Reshaping an antibody against a DUF1902 protein

The target is a DUF1902 domain-containing protein from Candidatus Zambryskibacteria: MKNIIHFSVSKEGKFYIASAINFAIITQARTLDDLAKNIQEAVEVHFHGENIKELGFSPKPSILANIELPAHV

The starting antibody Fv, numbered sequentially along each chain, is: VH: EVQLVESGGSVVQPGRALRLSCAASGITISKGATYWVRQAPGKGLEWLGYIVGEEDDIYYADSVKGRFTISRDNSKNTLYLQMNSLRIEDTAVYYCAKNKYDAPILTLDKAVWGQGTTVTVSS VL: QSVLTQPRSVSGSPGQSVTISCTGTSSVIGDHNYVSWYQQHPGKAPKFMIYDVSRRASGVPDRFSGSKSGNTASLIISGLQAEDEADYYCSSWVSPTSYVFGGGTQLTVL

This is the structural model for those sequences.
Amino acid sequence: MKNIIHFSVSKEGKFYIASAINFAIITQARTLDDLAKNIQEAVEVHFHGENIKELGFSPKPSILANIELPAHV
Amino acid sequence: EVQLVESGGSVVQPGRALRLSCAASGITISKGATYWVRQAPGKGLEWLGYIVGEEDDIYYADSVKGRFTISRDNSKNTLYLQMNSLRIEDTAVYYCAKNKYDAPILTLDKAVWGQGTTVTVSS
Amino acid sequence: QSVLTQPRSVSGSPGQSVTISCTGTSSVIGDHNYVSWYQQHPGKAPKFMIYDVSRRASGVPDRFSGSKSGNTASLIISGLQAEDEADYYCSSWVSPTSYVFGGGTQLTVL
């Protein structure tokens, strides 16, 4: 049973883009605060009316986002 | 119920311009992502680009970048595709598609599609 | 031409099963579960059928299923019916900001 939906987050120009690893869920925002909101909404919309348990997940999985930030050294 | 209705397709000569409209009802076009997709006669589907978010972040396919412009008028709940410098290979049925929720998801999965509007570019 | 390669046509008899393939790269198919499948009858808009490689959209019969192995995704249609005669497209993301369809497969039900 999986309790976590994994996202990879990167910055492309002025946008943060989040892509789920196991699902076709892709969202973006200009700030990390808005991205966190957009990720939660995108997951909710993606699975609306679906039984995520059939995919081996718990009914209310948490979200883990790995954020790739540029280092300007 | 969410509905999208495309209009503005016509027969035009190469080099001319044409603006297509996609009028939405049952959902607010100013939120989430909305797409243009086309299909040439006897050919497959081609994604053209999308507009997303409140700040109108726009992405184009390479095939139309620089010639086509996506925009929207939130007061009319309408998406537009401005097509300039039309070529014979732009002849297609043009569809708009939108996720029926206001979420800013970027995939076409679970999108509502319009019926299409036909553009014919011929001399 | 297309980043996603599909056979041009496949055929089957009523009641049989057919498989439609969609081949790409590891970055487009193999490493992610982004593949979706669309059905299109002549003169109609595409209908969303399968997402996340294997998830059926609401209202899609369970005789439609999806899978992948390596860099090839497959749409399997069992118990073929005359109404399944249509064009079928796979799709995926090339990058987070670039979406692509396969070239399409014409299914004929004999």
């Amino acid at each position: 049973m999986k309790n976590i939906i994994h996202f990879s987050v990167s910055k492309e120009g002025k946008f943060y883009i989040a892509s789920a690893i196991n699902f076709a869920i892709i969202t973006q925002a200009r700030t990390l605060d808005d991205l966190a909101k957009n990720i939660q909404e995108a997951v909710e919309v993606h699975f609306h009316g679906e039984n995520i348990k059939e995919l081996g997940f718990s009914p209310k999985p948490s979200i883990l986002a790995n954020i790739e930030l540029p280092a300007h050294v | 119920e969410v509905q999208l209705v495309e209009s503005g397709g016509s027969v035009v000569q190469p080099g001319r311009a044409l603006r297509l409209s996609c009028a939405a009802s049952g959902i607010t076009i100013s939120k989430g992502a909305t797409y243009w997709v086309r299909q040439a006669p006897g050919k497959g589907l081609e994604w053209l680009g999308y507009i997303v978010g409140e700040e109108d972040d726009i992405y184009y396919a390479d095939s139309v970048k620089g010639r086509f412009t996506i925009s929207r008028d939130n007061s009319k709940n309408t998406l537009y595709l401005q097509m300039n410098s039309l070529r014979i290979e732009d002849t297609a049925v043009y569809y708009c598609a939108k996720n029926k929720y206001d979420a800013p998801i970027l995939t076409l999965d679970k999108a509502v599609w319009g019926q299409g509007t036909t553009v014919t570019v011929s001399s | 031409q297309s980043v996603l390669t599909q056979p041009r046509s496949v055929s089957g008899s009523p009641g049989q099963s057919v498989t439609i393939s969609c081949t790409g790269t590891s970055s487009v198919i193999g490493d992610h579960n982004y593949v979706s499948w669309y059905q299109q009858h002549p003169g109609k808009a595409p209908k969303f059928m399968i997402y996340d490689v294997s998830r059926r959209a609401s209202g899609v019969p369970d005789r439609f299923s999806g899978s992948k192995s390596g860099n090839t995704a497959s749409l399997i249609i069992s118990g073929l019916q005359a109404e399944d005669e249509a064009d079928y497209y796979c799709s995926s993301w090339v990058s987070p900001t670039s979406y692509v369809f396969g070239g399409g497969t014409q299914l004929t039900v004999l």

All structures here are computed, and every effect comes from a prediction of the interface rather than a measurement.

What happens when heavy-chain P104S is combined with light-chain D52N, R55G and T97R? Pro104 makes a backbone hydrogen bond to target Thr27 and rests on Asn38. Asp52 touches target Phe23 and hydrogen-bonds to His46 and the Ala24 backbone. Arg55 forms a salt bridge with target Glu50 and contacts Leu55, while Thr97 grazes target Glu12 and Ile17. The modelled interaction is about as strong as before, so the starting design remains the baseline. Ser104 and Asn52 keep only the bonds to the target's backbone, Gly55 has no steady partner, and heavy-chain Asp57 loses its salt bridge to target Arg30. A new salt bridge from Arg97 to target Glu12 may offset these losses.

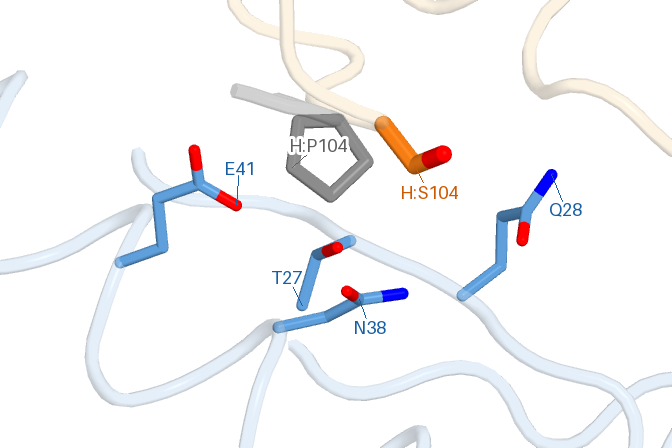
Heavy-chain P104S near target Thr27, Gln28, Asn38 and Glu41, with the old side chain gray, the new one orange and the target's residues blue. Dashes in these pictures mark polar contacts in a single prediction; only those that persist from model to model count as bonds in the text.

How does heavy-chain P104V do alone, replacing that same CDR-H3 proline beside target Thr27 and Asn38? It is predicted to bind more tightly and becomes the baseline. Valine keeps the same contacts, so they do not explain the gain. Its branched side chain may suit an extended backbone running alongside the target's strand.

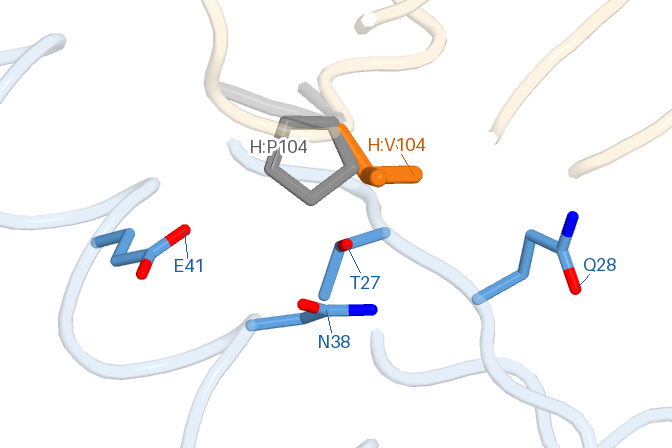
Heavy-chain P104V with target Thr27, Gln28, Asn38 and Glu41.

Does the size of the next residue matter? Heavy-chain I105V shortens a side chain lying against Ala42 and Val45 on the target's helix. Predicted affinity hardly moves, and Ile105 stays. Val105 reaches only Ala42, but heavy-chain Ala103 now contacts target Val45, which may compensate.

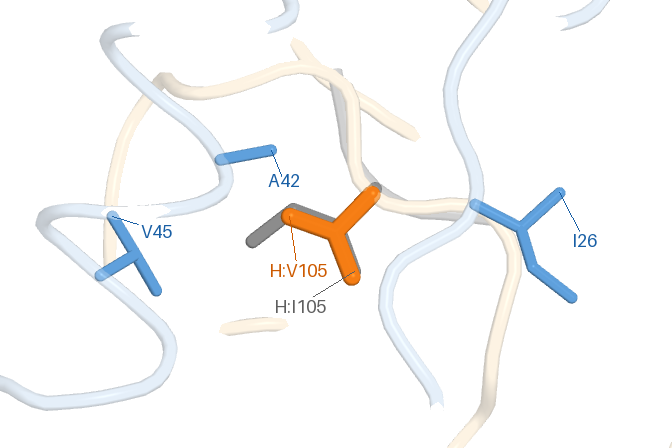
Heavy-chain I105V with target Ile26, Ala42 and Val45.

What about the light-chain framework mutation Y51N? Tyr51 leans on target His46 and hydrogen-bonds to Glu50. The variant is about an equally good predicted binder, and the baseline is unchanged. Asn51 only brushes His46, suggesting that the tyrosine's contacts contribute little.

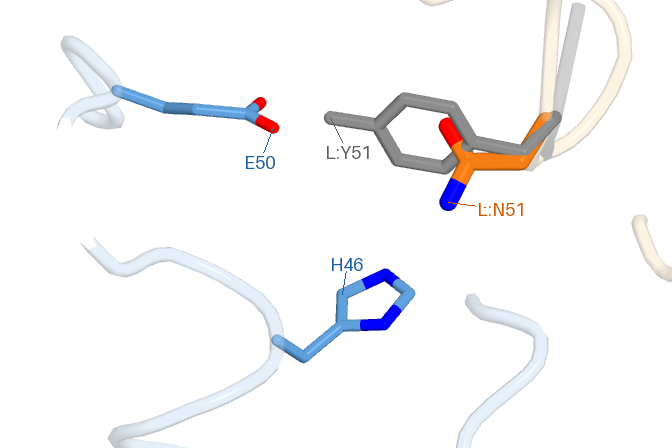
Light-chain Y51N with target His46 and Glu50.

How does the complex respond to heavy-chain E55F and D57R with light-chain Y51R and D52S? In CDR-H2, Glu55 and Asp57 both form salt bridges with target Arg30, and Asp57 also touches Phe15 and hydrogen-bonds to Gln28. Tyr51 and Asp52 both meet target His46. The modelled interaction gets weaker, and the set is dropped. Phe55 lies against target Phe15 and Arg30, while Arg57 and Arg51 pair with target Glu12 and Glu50, respectively. However, Arg30 loses its acidic partners and Ser52 scarcely reaches target Ala24. Either loss could outweigh the new pairings.

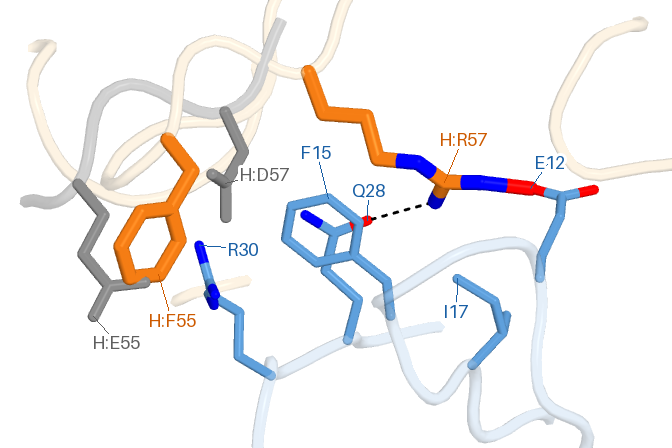
Heavy-chain D57R and E55F with target Glu12, Phe15, Ile17, Gln28 and Arg30.

What does a polar side chain do at heavy-chain position 106? L106Q replaces a leucine that lies across target Ile26, Thr27 and Gln28 and bonds backbone to backbone with Ile26. The mutation is expected to enhance affinity and is carried forward. Gln106 keeps the backbone bond and gives up the Gln28 contact. Elsewhere, heavy-chain Asp57 settles against target Gln28, heavy-chain Tyr101 hydrogen-bonds to target His46, and light-chain Asn33 gains a backbone bond with target Ile21. The benefit may come from these surrounding adjustments.

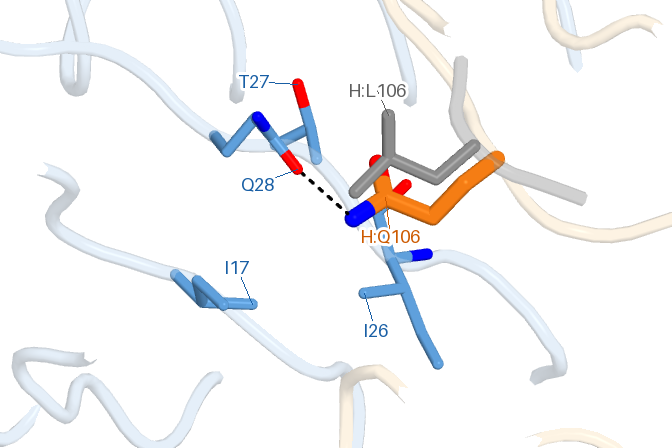
Heavy-chain L106Q with target Ile17, Ile26, Thr27 and Gln28.

What follows from heavy-chain Y101H, A103L and D109N together with light-chain T97L? Tyr101 contacts target Val45 and His46, and Ala103 sits on target Glu41 and Val45. Asp109 hydrogen-bonds to target His46, and Thr97 touches target Glu12. This is a far poorer predicted binder, so the baseline stands. His101 now meets target Val45 and His48, Asn109 bonds to the target's Ala24 backbone, Leu97 touches target Ile17, and Leu103 finds no lasting contact. The loss of bonds to His46 and of contact at position 103 may both matter, but this step cannot separate them.

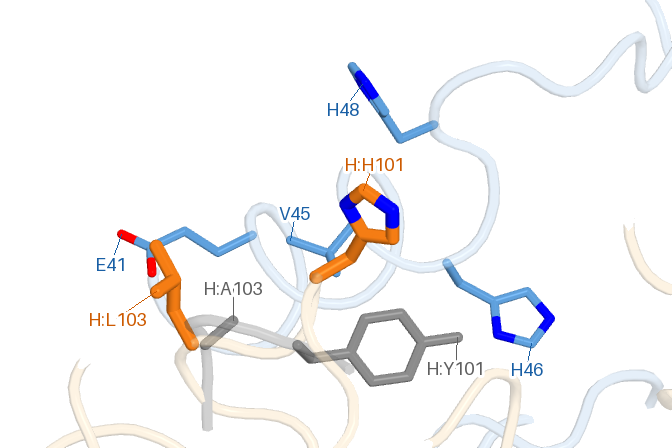
Heavy-chain Y101H and A103L with target Glu41, Val45, His46 and His48.

Can asparagine stand in for threonine in heavy-chain T107N? Thr107 hydrogen-bonds to the target's Ala24 backbone and fits against Ala24, Ile25 and Ile26. The swap is predicted to destabilize the complex and is not kept. Asn107 bonds to the backbone at both Ala24 and Ile26, but the close packing disappears, as does the bond from heavy-chain Tyr101 to target His46. Threonine's methyl group probably suits this nonpolar patch better than an amide does.

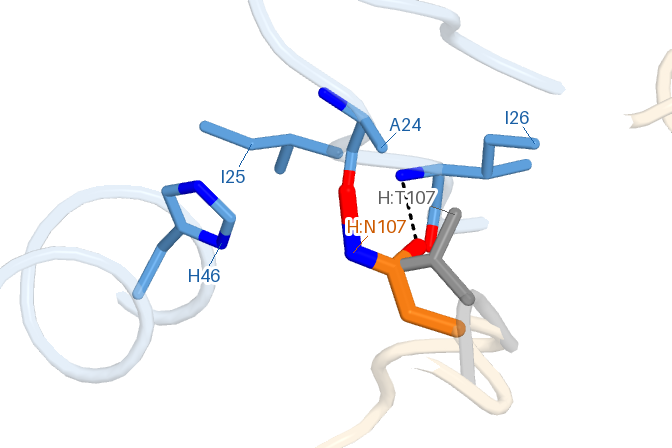
Heavy-chain T107N with target Ala24, Ile25, Ile26 and His46.

What difference does an extra carbon make in heavy-chain V104I? In the current baseline, Val104 touches target Gln28 and Asn38 and keeps its backbone bond to Thr27. The variant is predicted to bind more weakly, so valine stays. Ile104 retains the bond and the Asn38 contact but loses Gln28, and heavy-chain Tyr101 again loses its bond to target His46. The longer side chain may nudge the loop out of position.

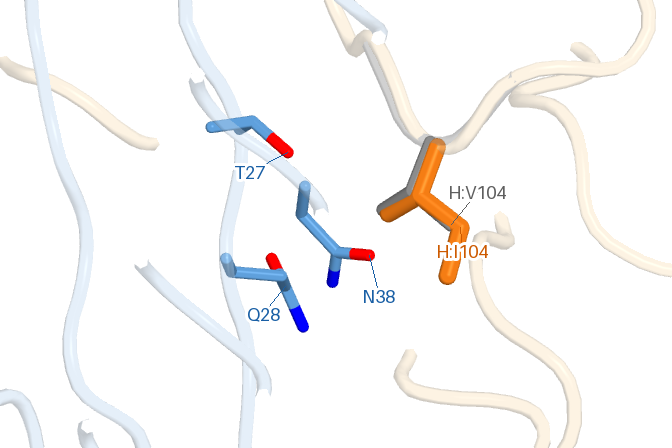
Heavy-chain V104I with target Thr27, Gln28 and Asn38.

How do heavy-chain V52T, D102N and A103L fare with light-chain Y34H? Val52 rests on target Gln28, Asp102 skims target Glu41, and Ala103 contacts target Glu41 and Val45. Tyr34 hydrogen-bonds to the target's Ala20 backbone and covers Ala20, Phe23 and Ala24. The modelled interaction gets much weaker, and none is retained. Leu103 adds contact with target Ala42 and His34 adds a bond to the target's Phe23 backbone, but Thr52 and Asn102 make little or no contact. Heavy-chain Val104 also loses its backbone bond to target Thr27, hinting that the loop has shifted, though no single mutation can be blamed.

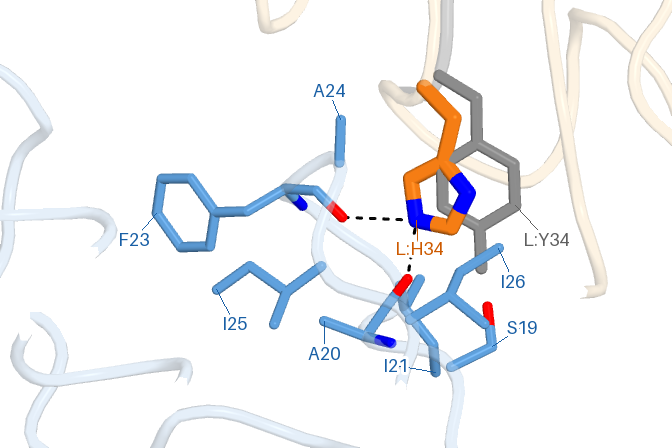
Light-chain Y34H with target Ser19, Ala20, Ile21, Phe23, Ala24, Ile25 and Ile26.

What does light-chain D52A do by itself? It removes the CDR-L2 carboxylate that hydrogen-bonds to target His46 and the Ala24 backbone, next to Phe23. It is expected to reduce affinity sharply and is rejected. The model finds no reliable binding arrangement, which suggests that this polar group helps position the antibody.

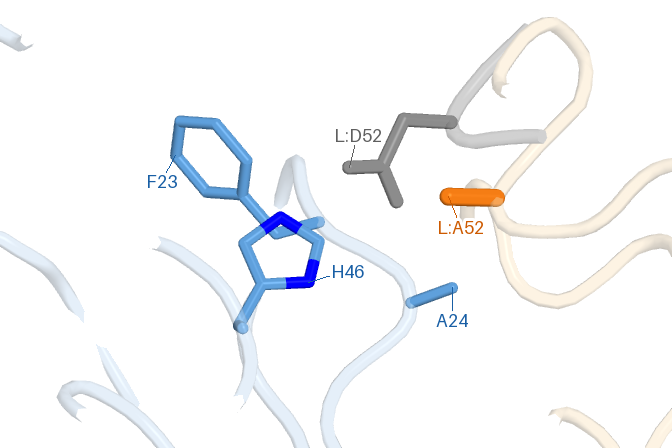
Light-chain D52A with target Phe23, Ala24 and His46.

Does a larger side chain behave differently? Light-chain D52L puts a roughly aspartate-shaped hydrocarbon at the same spot among target Phe23, Ala24 and His46. It too is a far poorer predicted binder, and Asp52 remains. The placement is again uncertain, so filling the space apparently cannot replace hydrogen bonding.

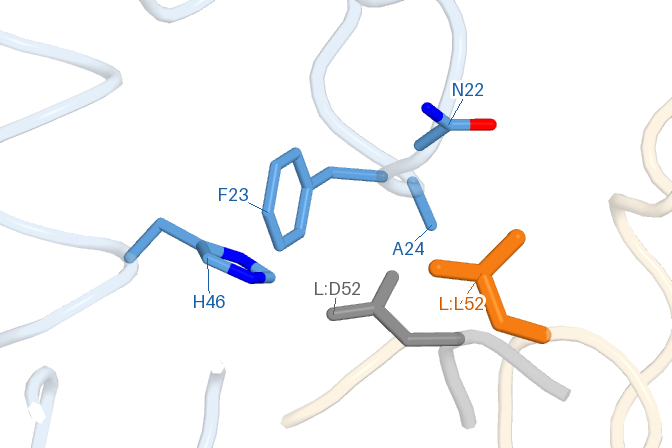
Light-chain D52L with target Asn22, Phe23, Ala24 and His46.

How does an aromatic ring fit in CDR-H2? Heavy-chain D57Y replaces an aspartate that touches target Phe15 and Gln28 and hydrogen-bonds to the latter. Predicted binding is weaker, and the baseline holds. Tyr57 spreads over target Phe15, Ile17 and Gln28 and bonds to Glu12. However, heavy-chain Glu55 loses its salt bridge to target Arg30 and ends up near the like-charged target Asp34. The ring's extra contact probably comes at its neighbor's expense.

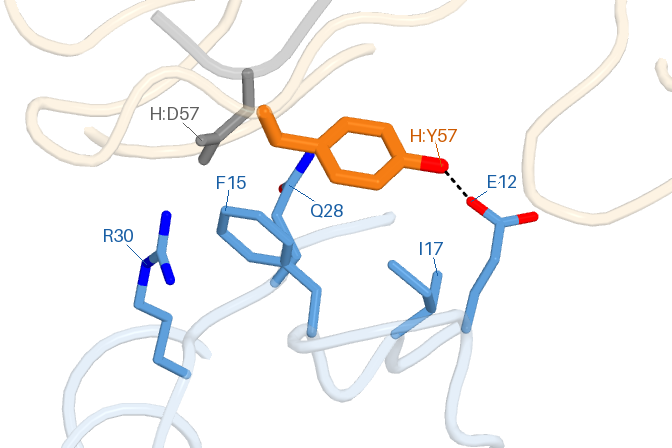
Heavy-chain D57Y with target Glu12, Phe15, Ile17, Gln28 and Arg30.

What if light-chain position 52 has no side chain at all? D52G removes the aspartate's reach to target Phe23, Ala24 and His46 and frees the backbone. The complex is predicted to be greatly destabilized, and the mutation is discarded. No dependable structure of the complex emerges. Of the replacements so far, only asparagine, which kept the Ala24 bond, has appeared in a design that held level, and it came with other mutations.

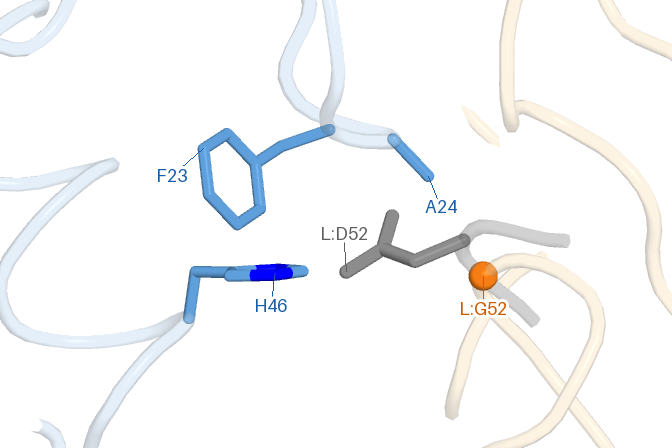
Light-chain D52G with target Phe23, Ala24 and His46.

What comes of heavy-chain A103Y, Q106L and D109A plus light-chain D52Y? Ala103 meets target Glu41 and Val45, Gln106 lies along target Ile26 and Thr27, and both aspartates hydrogen-bond to target His46. The set is predicted to bind far more weakly and is left behind. Its contacts are too uncertain to interpret. Losing Asp52 could be enough, given the single mutations there, so this says little about the other changes.

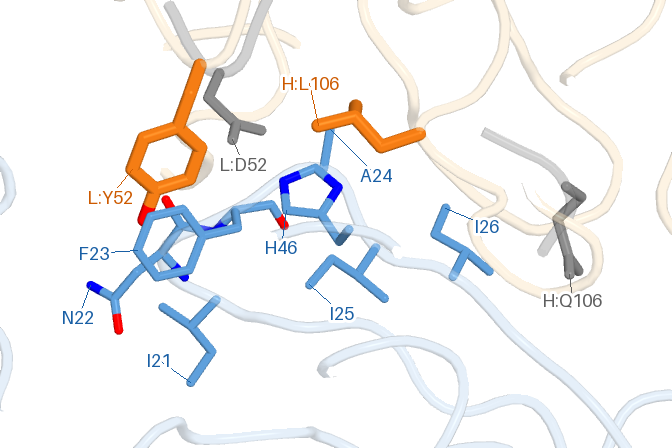
Light-chain D52Y and heavy-chain Q106L, laid onto the earlier design's pose, with target Ile21, Asn22, Phe23, Ala24, Ile25, Ile26 and His46.

What does a rigid ring do in heavy-chain Q106P? Gln106 contacts target Ile26 and Thr27 and shares a backbone hydrogen bond with Ile26. The modelled interaction gets far weaker, so glutamine is retained. Pro106 still touches both residues, but the backbone bond is gone, as is the bond from heavy-chain Thr107 to target Ala24. Proline has no backbone NH to donate, which likely explains why it cannot pair with the strand as leucine and glutamine do.

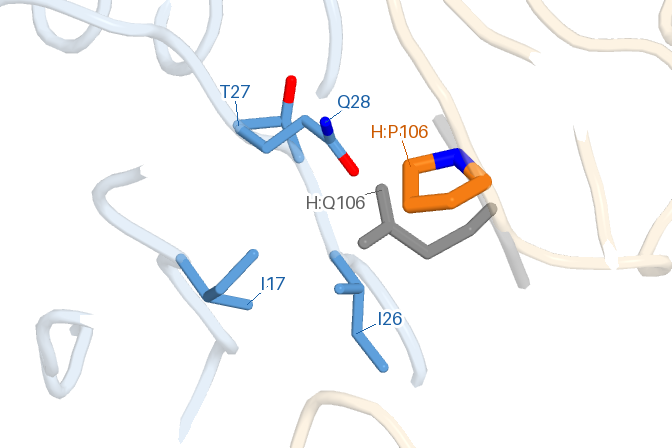
Heavy-chain Q106P with target Ile17, Ile26, Thr27 and Gln28.

Where do heavy-chain E55D, D102L and K110N with light-chain Y34F lead? Glu55 pairs with target Arg30, and Asp102 lies at the fringe of target Glu41. Lys110 forms a salt bridge with target Glu50 and bonds to the His46 backbone, while Tyr34 bonds to the target's Ala20 backbone. A large drop in affinity is expected, and the baseline is kept. The model cannot place this antibody with confidence. Shortening or removing several polar groups at once is a plausible cause, but their shares are unknown.

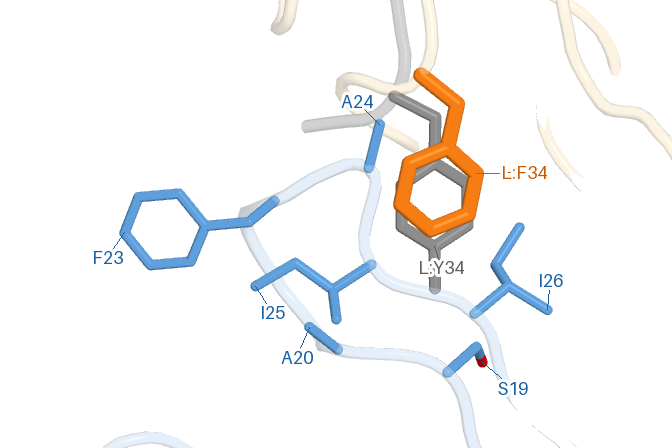
Light-chain Y34F with target Ser19, Ala20, Phe23, Ala24, Ile25 and Ile26.

What is the effect of heavy-chain Y101N, A103V and Q106L alongside light-chain D31E? Tyr101 contacts target Val45 and His46, Ala103 sits on target Glu41 and Val45, Gln106 follows target Ile26 and Thr27, and Asp31 just brushes target Ile21. The result is a better predicted binder and becomes the baseline. Val103 spans target Glu41, Ala42 and Val45, and Leu106 regains target Gln28 while keeping its backbone bond. Asn101 retains only target Val45, and Glu31 has no steady contact. Heavy-chain Tyr59 and light-chain Trp93 and Pro96 gain contacts with target Phe15, Ile17 and Glu12, respectively, while heavy-chain Ile105 and Thr107 lose some. Better overall packing may be responsible, though no mutation can take the credit alone. Since glutamine beat leucine earlier, the choice at 106 may depend on its surroundings.

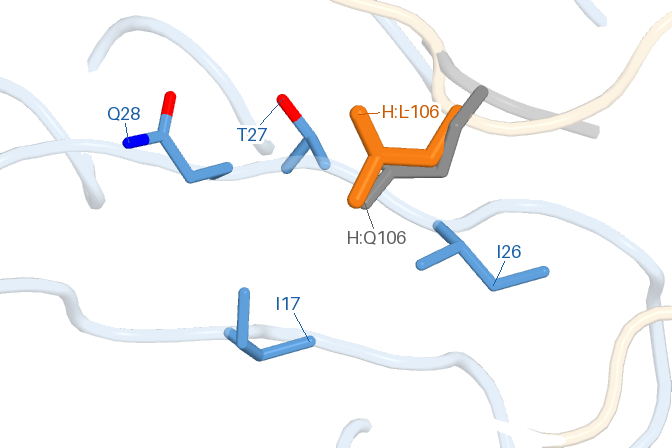
Heavy-chain Q106L with target Ile17, Ile26, Thr27 and Gln28.

This design is the best overall, a far better predicted binder than the start, with a confidently modelled interface. It carries heavy-chain Y101N, A103V and P104V and light-chain D31E, with heavy-chain position 106 back at leucine: VH: EVQLVESGGSVVQPGRALRLSCAASGITISKGATYWVRQAPGKGLEWLGYIVGEEDDIYYADSVKGRFTISRDNSKNTLYLQMNSLRIEDTAVYYCAKNKNDVVILTLDKAVWGQGTTVTVSS VL: QSVLTQPRSVSGSPGQSVTISCTGTSSVIGEHNYVSWYQQHPGKAPKFMIYDVSRRASGVPDRFSGSKSGNTASLIISGLQAEDEADYYCSSWVSPTSYVFGGGTQLTVL

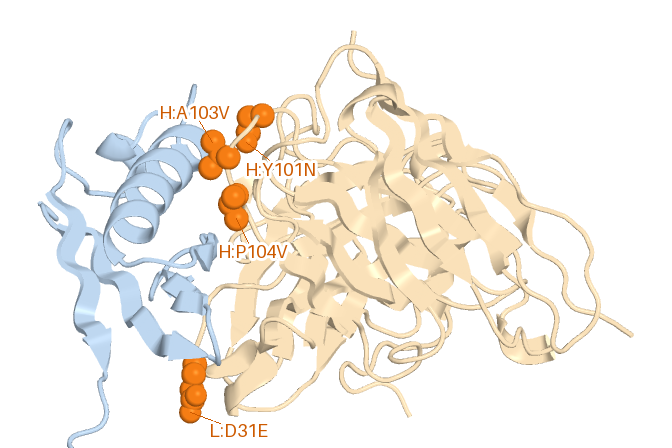
The final complex, with the target pale blue, the binder pale orange and side chains that differ from the start shown as orange spheres.

The predictions favor a CDR-H3 that pairs backbone to backbone with the target's strand at Ile26 and Thr27. That means valine rather than proline or isoleucine at heavy-chain 104, and leucine or glutamine rather than proline at 106. Threonine is preferred to asparagine at heavy-chain 107, although its contacts fade in the final design. Against the target's helix at Glu41, Ala42 and Val45, a compact nonpolar residue appears to suit heavy-chain 103. Leucine and tyrosine there occur only in combinations with much weaker predicted binding.

Around that core, the predictions favor keeping the polar anchors. The clearest is light-chain Asp52, bonded to target Ala24 and His46, where alanine, leucine and glycine should be avoided. Heavy-chain Glu55 and Asp57 are best left acidic opposite target Arg30. Light-chain Tyr34 and heavy-chain Lys110 also seem worth keeping for their bonds to the target's backbone, though neither was changed alone. Light-chain 51 and heavy-chain 105 tolerate the smaller residues tried, while new contacts elsewhere tend not to pay when they displace these anchors.